# Mutating a nanobody against an Mth938 domain-containing protein

The starting design was a 118-residue nanobody (VHH) that sat against a site made mostly of loops on its target, an Mth938 domain-containing protein.

Target sequence: MASPKIASLSWGQMKVQGSTLTYKDCKVWPGGSRAWDWRETGTEHSPGVQPADVKEVAEKGVQTLVIGRGMSEALKVPPSTVEYLEKQGIDVRVLQTEQAVKEYNALVAQGVRVGGVFHSTC

Starting nanobody: EVQLVESGGGLVQPGGSLTLSCAASGSKYVLEIMAWYRQAPGKKRELVAGIDSERNTAYMDSVKGRFTISRDNAKNSVYLQMNSLRAEDTAVYYCAAEGESIPGEYYWGQGTLVTVSS

All structures here were predicted, and every verdict on binding was computed from them rather than measured. Residues are numbered sequentially along each chain, not by an antibody scheme.

The nanobody's Ile33 (CDR1), Leu47 (framework) and Ala58 (CDR2) gathered around target Trp11. Further CDR2 contacts came from Asp52 and Glu54, which hydrogen-bonded to target His45, and Asn56, which lay against target Ala74 and Cys122. In CDR3, Glu98 rested on target Lys24, and Tyr106 hydrogen-bonded to the backbone of target Gly12.

Each step mutated the template, meaning the best nanobody so far, and was compared with it.

## Step 1: p.Ala58Val

The mutation p.Ala58Val left the modelled interaction about as strong as before and was not kept. Valine rested on target Trp11 just as alanine had. In CDR3, the Gly104 backbone gained a hydrogen bond to target Gln13, while Tyr106 lost its bond to target Gly12.

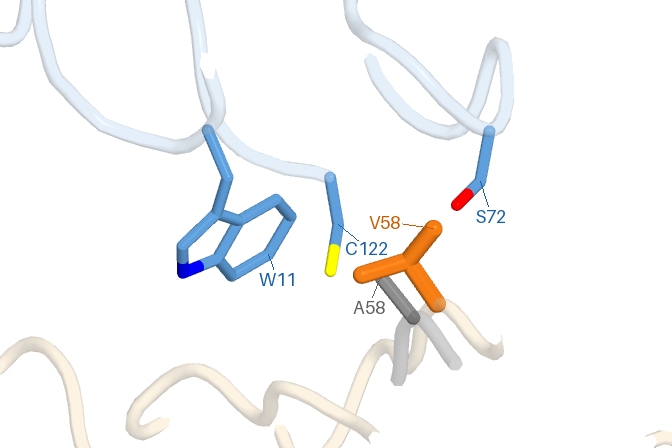
Close-up of p.Ala58Val, with the old side chain gray, the new one orange, and target Trp11, Ser72 and Cys122 blue. The close-ups each come from a single predicted structure, whose polar contacts are dashed; only those that persist from model to model count as bonds in the text.

## Step 2: p.Asp52Tyr

With p.Asp52Tyr, the nanobody became a far poorer predicted binder, so the template stood. Aspartate had hydrogen-bonded to target His45, whereas the mutant could not be placed reliably on the target. A bulky ring may not fit where the small acid sat.

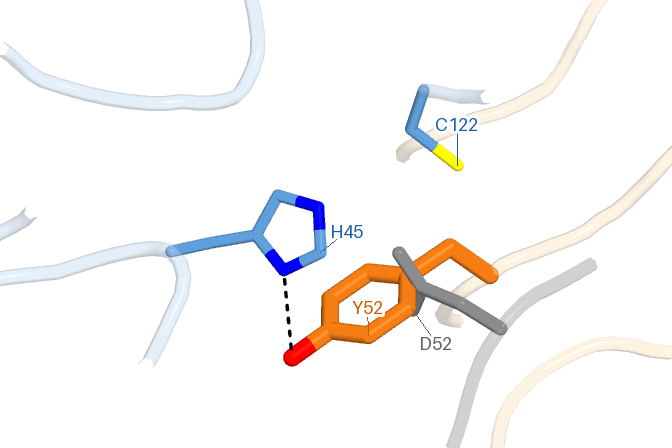
The p.Asp52Tyr site with target His45 and Cys122.

## Step 3: p.Ile102Leu

Predicted binding was essentially unchanged by p.Ile102Leu, which was dropped. Neither side chain at this CDR3 position kept a consistent contact with the target.

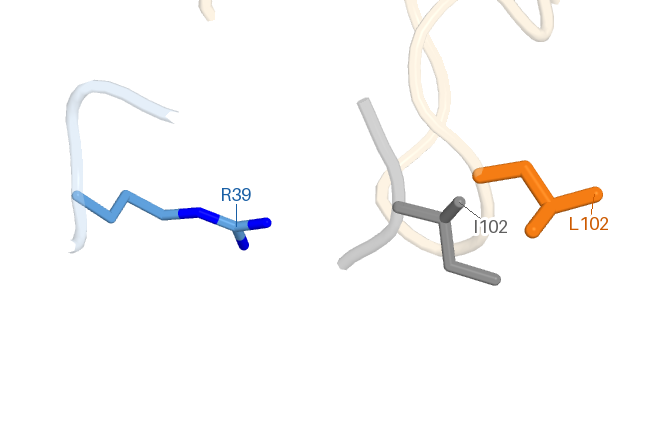
The p.Ile102Leu site with target Arg39.

## Step 4: p.Ile33Asp

The modelled interaction got stronger with p.Ile33Asp, and this design became the template. Isoleucine had lain against target Trp11, Lys24 and Thr121. Aspartate stayed against Thr121, hydrogen-bonded to it and formed a salt bridge with Lys24. A carboxylate probably suits that hydroxyl and positive charge better than a hydrocarbon does. Elsewhere, nanobody Asp52 settled against target Cys122, and the bond from nanobody Tyr106 to target Gly12 disappeared.

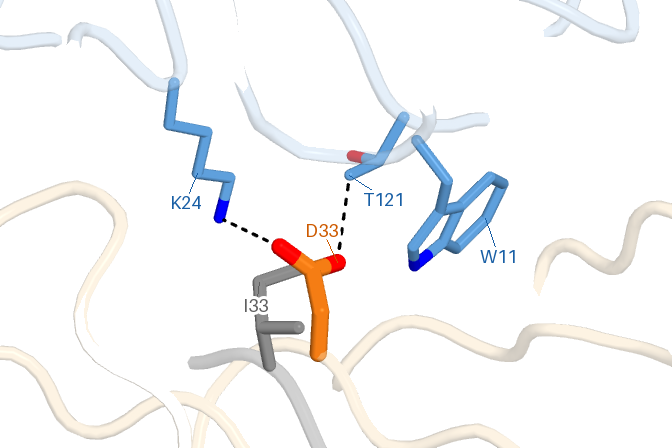
Close-up of p.Ile33Asp with target Trp11, Lys24 and Thr121.

## Step 5: p.Glu98Leu

Introducing p.Glu98Leu gave a better predicted binder, which was carried forward. In the template, Glu98 had formed a salt bridge with target Lys24, and leucine lay against that lysine instead. With nanobody Asp33 already pairing with the charge, covering the lysine's hydrocarbon stem may have been worth more than another acid. Nanobody Ala35 and Tyr106 also gained contact with target Trp11 and Gln13, respectively.

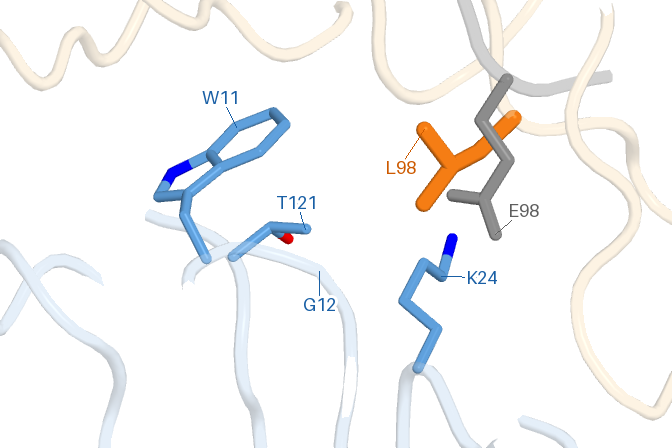
Close-up of p.Glu98Leu with target Trp11, Gly12, Lys24 and Thr121.

## Step 6: p.Ile51Phe

The mutation p.Ile51Phe made the modelled interaction much weaker and was discarded. Both residues at this CDR2 position only grazed target Trp11, so the contacts do not explain the loss. The larger ring may have disturbed the nanobody's own packing.

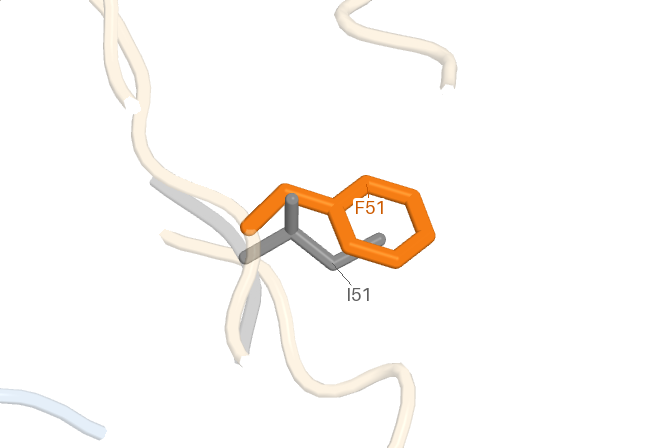
Close-up of p.Ile51Phe, with no target residue near enough to be drawn.

## Step 7: p.Asp33Ser/p.Tyr106Gln

The pair p.Asp33Ser/p.Tyr106Gln produced a poorer predicted binder and was not kept. Serine still touched target Lys24 but lacked aspartate's salt bridge and its hydrogen bond to target Thr121. Tyrosine had bonded to the backbone of target Gly12 and leaned on Gln13, whereas glutamine merely brushed them. Nanobody Glu54 also came near the like charge of target Glu44. The lost salt bridge is a plausible cause, although neither mutation was tested alone.

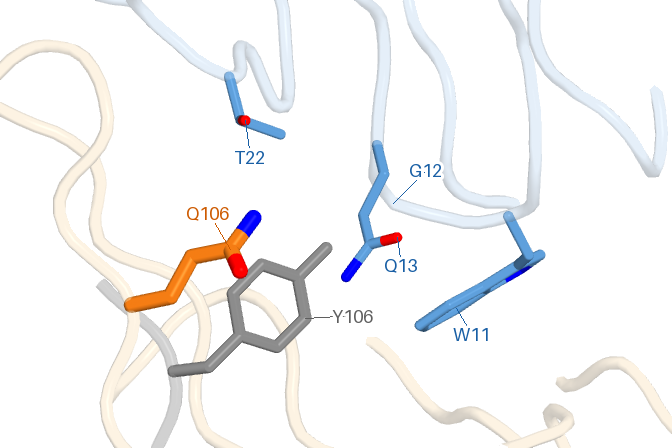
The p.Tyr106Gln site with target Trp11, Gly12, Gln13 and Thr22.

## Step 8: p.Leu98Phe

After p.Leu98Phe, predicted binding stayed about level, and the template retained leucine. Phenylalanine preserved the contact with target Lys24 and also reached Trp11, while nanobody Ser101 met target Asp37. The added contact brought no evident benefit.

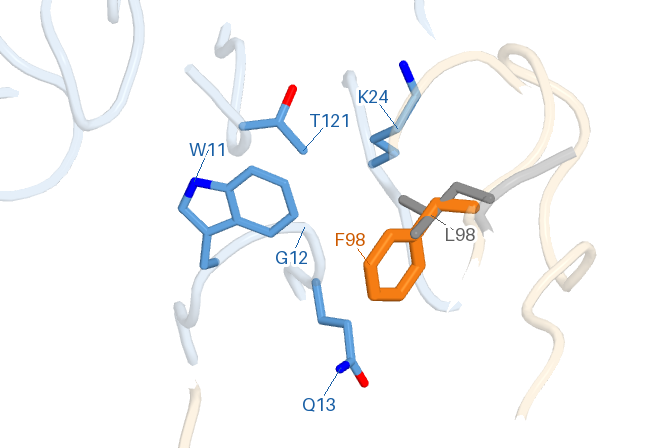
Close-up of p.Leu98Phe with target residues including Trp11 and Lys24.

## Step 9: p.Ala58Val/p.Ser101Glu

Together, p.Ala58Val/p.Ser101Glu strengthened the modelled interaction, and both entered the template. Alanine had only skimmed target Trp11, Ser72 and Cys122, while valine sat against them all. In CDR3, serine had brushed target Arg39, glutamate found no lasting partner, and the Gly104 backbone gained a hydrogen bond to target Gln13. Valine's closer fit may have helped, but it had made no difference on the starting design, so the gain belongs to the pair.

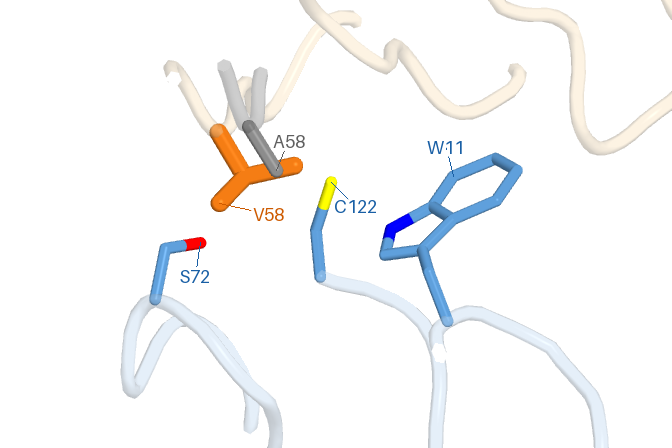
The p.Ala58Val site with target Trp11, Ser72 and Cys122.

## Step 10: p.Glu54Tyr

The p.Glu54Tyr variant was a much poorer predicted binder and was set aside. Glutamate had hydrogen-bonded to the backbone and side chain of target His45. Tyrosine still lay against the histidine but made neither bond, suggesting that contact alone could not replace polar pairing.

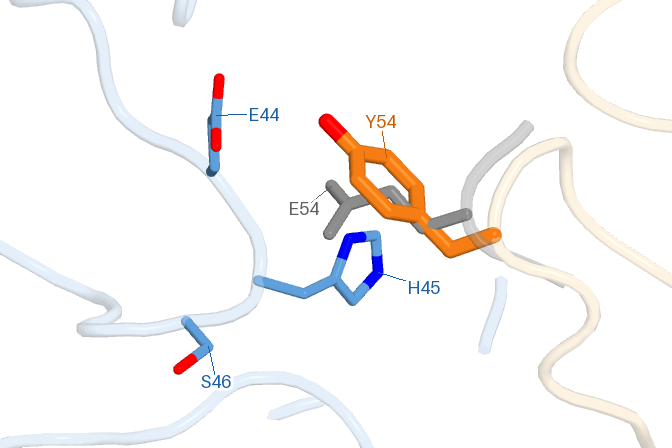
Close-up of p.Glu54Tyr with target Glu44, His45 and Ser46.

## Step 11: p.Leu98Tyr

With p.Leu98Tyr, the modelled interaction got weaker, so leucine stayed. Tyrosine kept the contact with target Lys24, touched Gly12 and hydrogen-bonded to its backbone, but nanobody Gly104 lost its bond to target Gln13. Since phenylalanine had been tolerated earlier, the hydroxyl seems a likelier culprit than the ring.

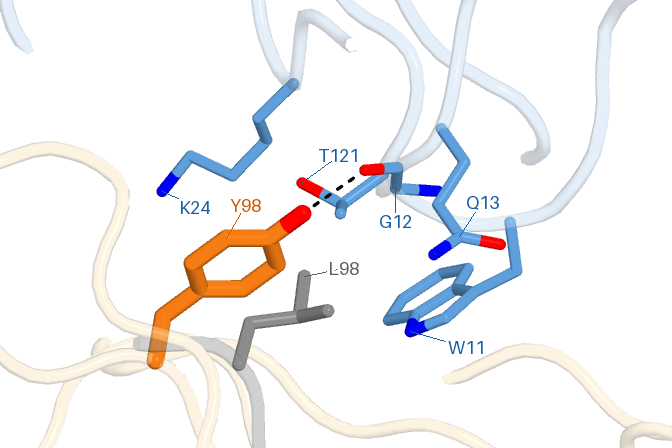
Close-up of p.Leu98Tyr with target residues including Gly12, Gln13 and Lys24.

## Step 12: p.Ala35Val/p.Val58Ala

Combining p.Ala35Val/p.Val58Ala gave a far poorer predicted binder, and neither was retained. Position 35 in CDR1 touched target Trp11 before and after, while shortening position 58 left only glancing contact with target Trp11, Ser72 and Cys122. A new hydrogen bond from nanobody Asn56 to target His45 did not compensate. Crowding at 35, looser packing at 58, or both could have been responsible.

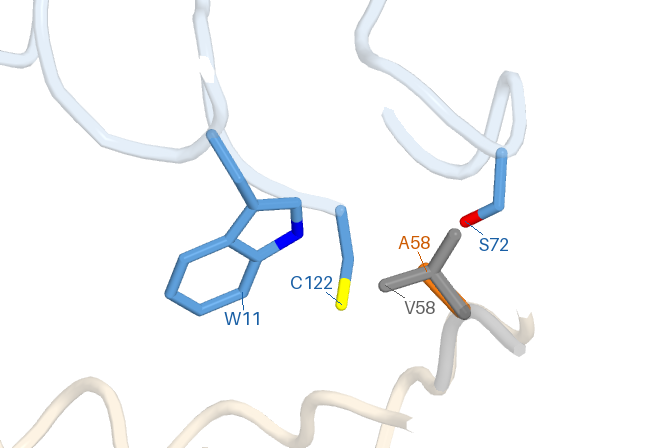
The p.Val58Ala site with target Trp11, Ser72 and Cys122.

## Step 13: p.Asp52Tyr

Repeated on the current template, p.Asp52Tyr greatly weakened the modelled interaction and was again discarded. Aspartate had bonded to target His45 and rested on Cys122, and with tyrosine no dependable binding arrangement emerged. The intervening mutations had not made this replacement acceptable.

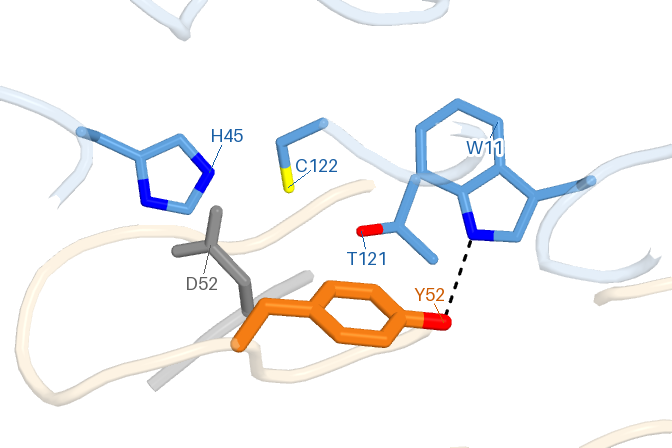
Close-up of p.Asp52Tyr with target Trp11, His45, Thr121 and Cys122.

## Step 14: p.Tyr106Leu

The p.Tyr106Leu variant was a better predicted binder and became the template. Tyrosine had lain against target Gln13 and, in this background, hydrogen-bonded to the backbone of Trp11. Leucine kept only the Gln13 contact. Nanobody Asn56 also lost its packing against target Cys122, as did nanobody Val58 against target Trp11. These losses do not account for the improvement, though a smaller side chain may have fitted more easily.

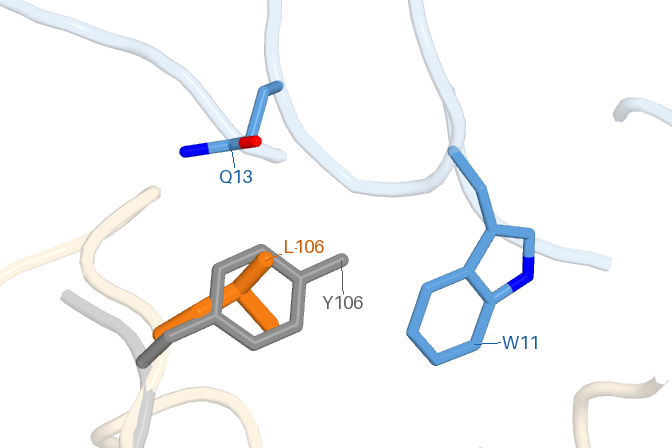
Close-up of p.Tyr106Leu with target Trp11 and Gln13.

## Step 15: p.Glu54Asp

The mutation p.Glu54Asp made little difference to predicted binding and was not adopted. Aspartate still hydrogen-bonded to target His45 but gave up glutamate's backbone bond and packing there, and nanobody Val58 eased away from target Ser72. The shorter acid was also no longer close to target Glu44, so reduced repulsion may have offset the losses.

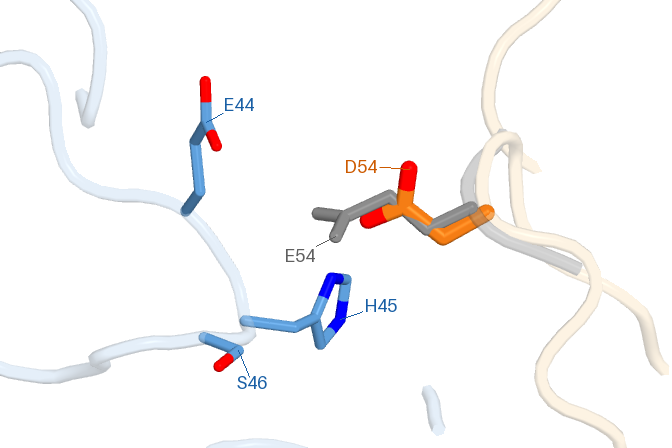
The p.Glu54Asp site with target Glu44, His45 and Ser46.

## Step 16: p.Ala35Tyr

The modelled interaction became far weaker with p.Ala35Tyr, leaving the template unchanged. Alanine had nestled against target Trp11, yet the much larger tyrosine hardly reached Trp11 or Thr121. Nanobody Asp33 lost contact with target Trp11, and nanobody Thr57 and Val58 with target Ser72, although CDR2 gained other contacts. This reshuffling suggests that the ring pushed the interface out of register.

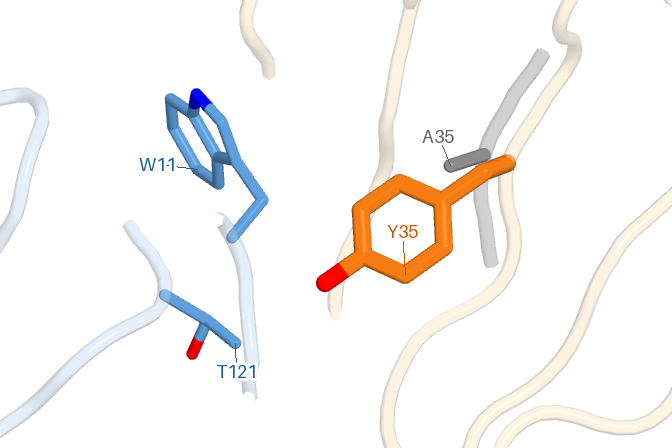
Close-up of p.Ala35Tyr with target Trp11 and Thr121.

## Step 17: p.Thr57Gln

Introducing p.Thr57Gln yielded a comparable predicted binder, and threonine was retained. This CDR2 position hydrogen-bonded to target Ser72 through its backbone in both designs, which probably explains why the side chain mattered little.

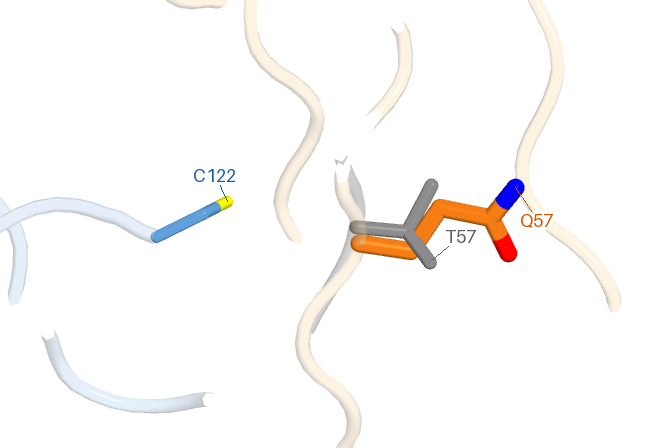
The p.Thr57Gln site with target Cys122.

## Step 18: p.Gly104Ser

With p.Gly104Ser, the modelled interaction held steady, and the template kept glycine. Glycine's backbone bond to target Gln13 gave way to hydrogen bonds with the backbones of target Gly12 and Thr22, plus contact along Thr22, Tyr23 and Lys24. CDR3 apparently exchanged one arrangement for another of similar worth.

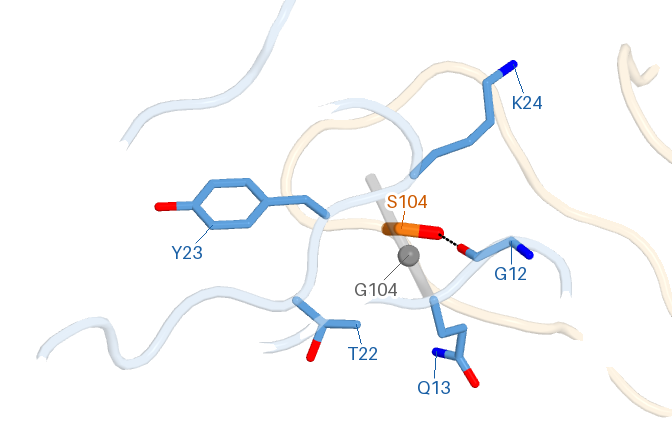
Close-up of p.Gly104Ser with target Gly12, Gln13, Thr22, Tyr23 and Lys24.

## The resulting design: p.Ile33Asp/p.Ala58Val/p.Glu98Leu/p.Ser101Glu/p.Tyr106Leu

The template from step 14 was the best design overall and a far better predicted binder than the start, with a confidently modelled interface.

Final nanobody: EVQLVESGGGLVQPGGSLTLSCAASGSKYVLEDMAWYRQAPGKKRELVAGIDSERNTVYMDSVKGRFTISRDNAKNSVYLQMNSLRAEDTAVYYCAALGEEIPGELYWGQGTLVTVSS

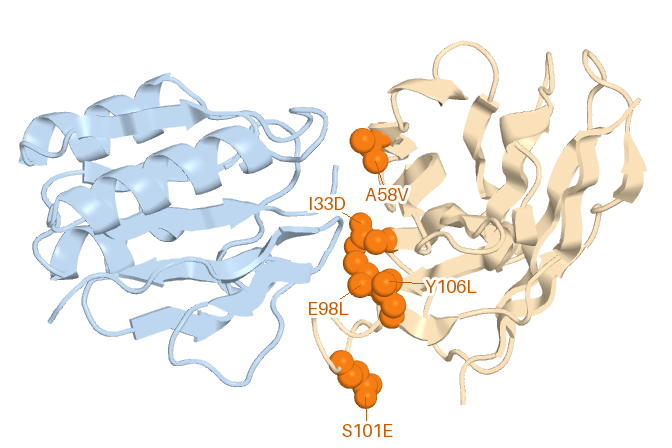
The whole final complex, with the target pale blue, the nanobody pale orange and side chains that differ from the start as orange spheres.

## What this target wants from a binder

The predictions favored acidic side chains at the polar anchors. Nanobody Asp33 paired with target Lys24 and Thr121, and nanobody Glu32 also bridged to that lysine in the final model. At target His45, they favored keeping aspartate at nanobody position 52 and either acid at 54.

Around these anchors, modest nonpolar side chains on the nanobody fared best. Ala35 and Leu47 met target Trp11, Leu98 covered target Gly12 and Lys24, and Leu106 lay on target Gln13. Nanobody Val58, against target Ser72 and Cys122, was favored in combination with nanobody Glu101. Positions 57 and 104 bonded through their backbones and tolerated the replacements tried.

The predictions argued against tyrosine at nanobody positions 35, 52 and 54, phenylalanine at 51 and, less severely, tyrosine at 98. They favored matching the target's charges and hydrogen-bonding groups with compact side chains over adding bulk to gain contact.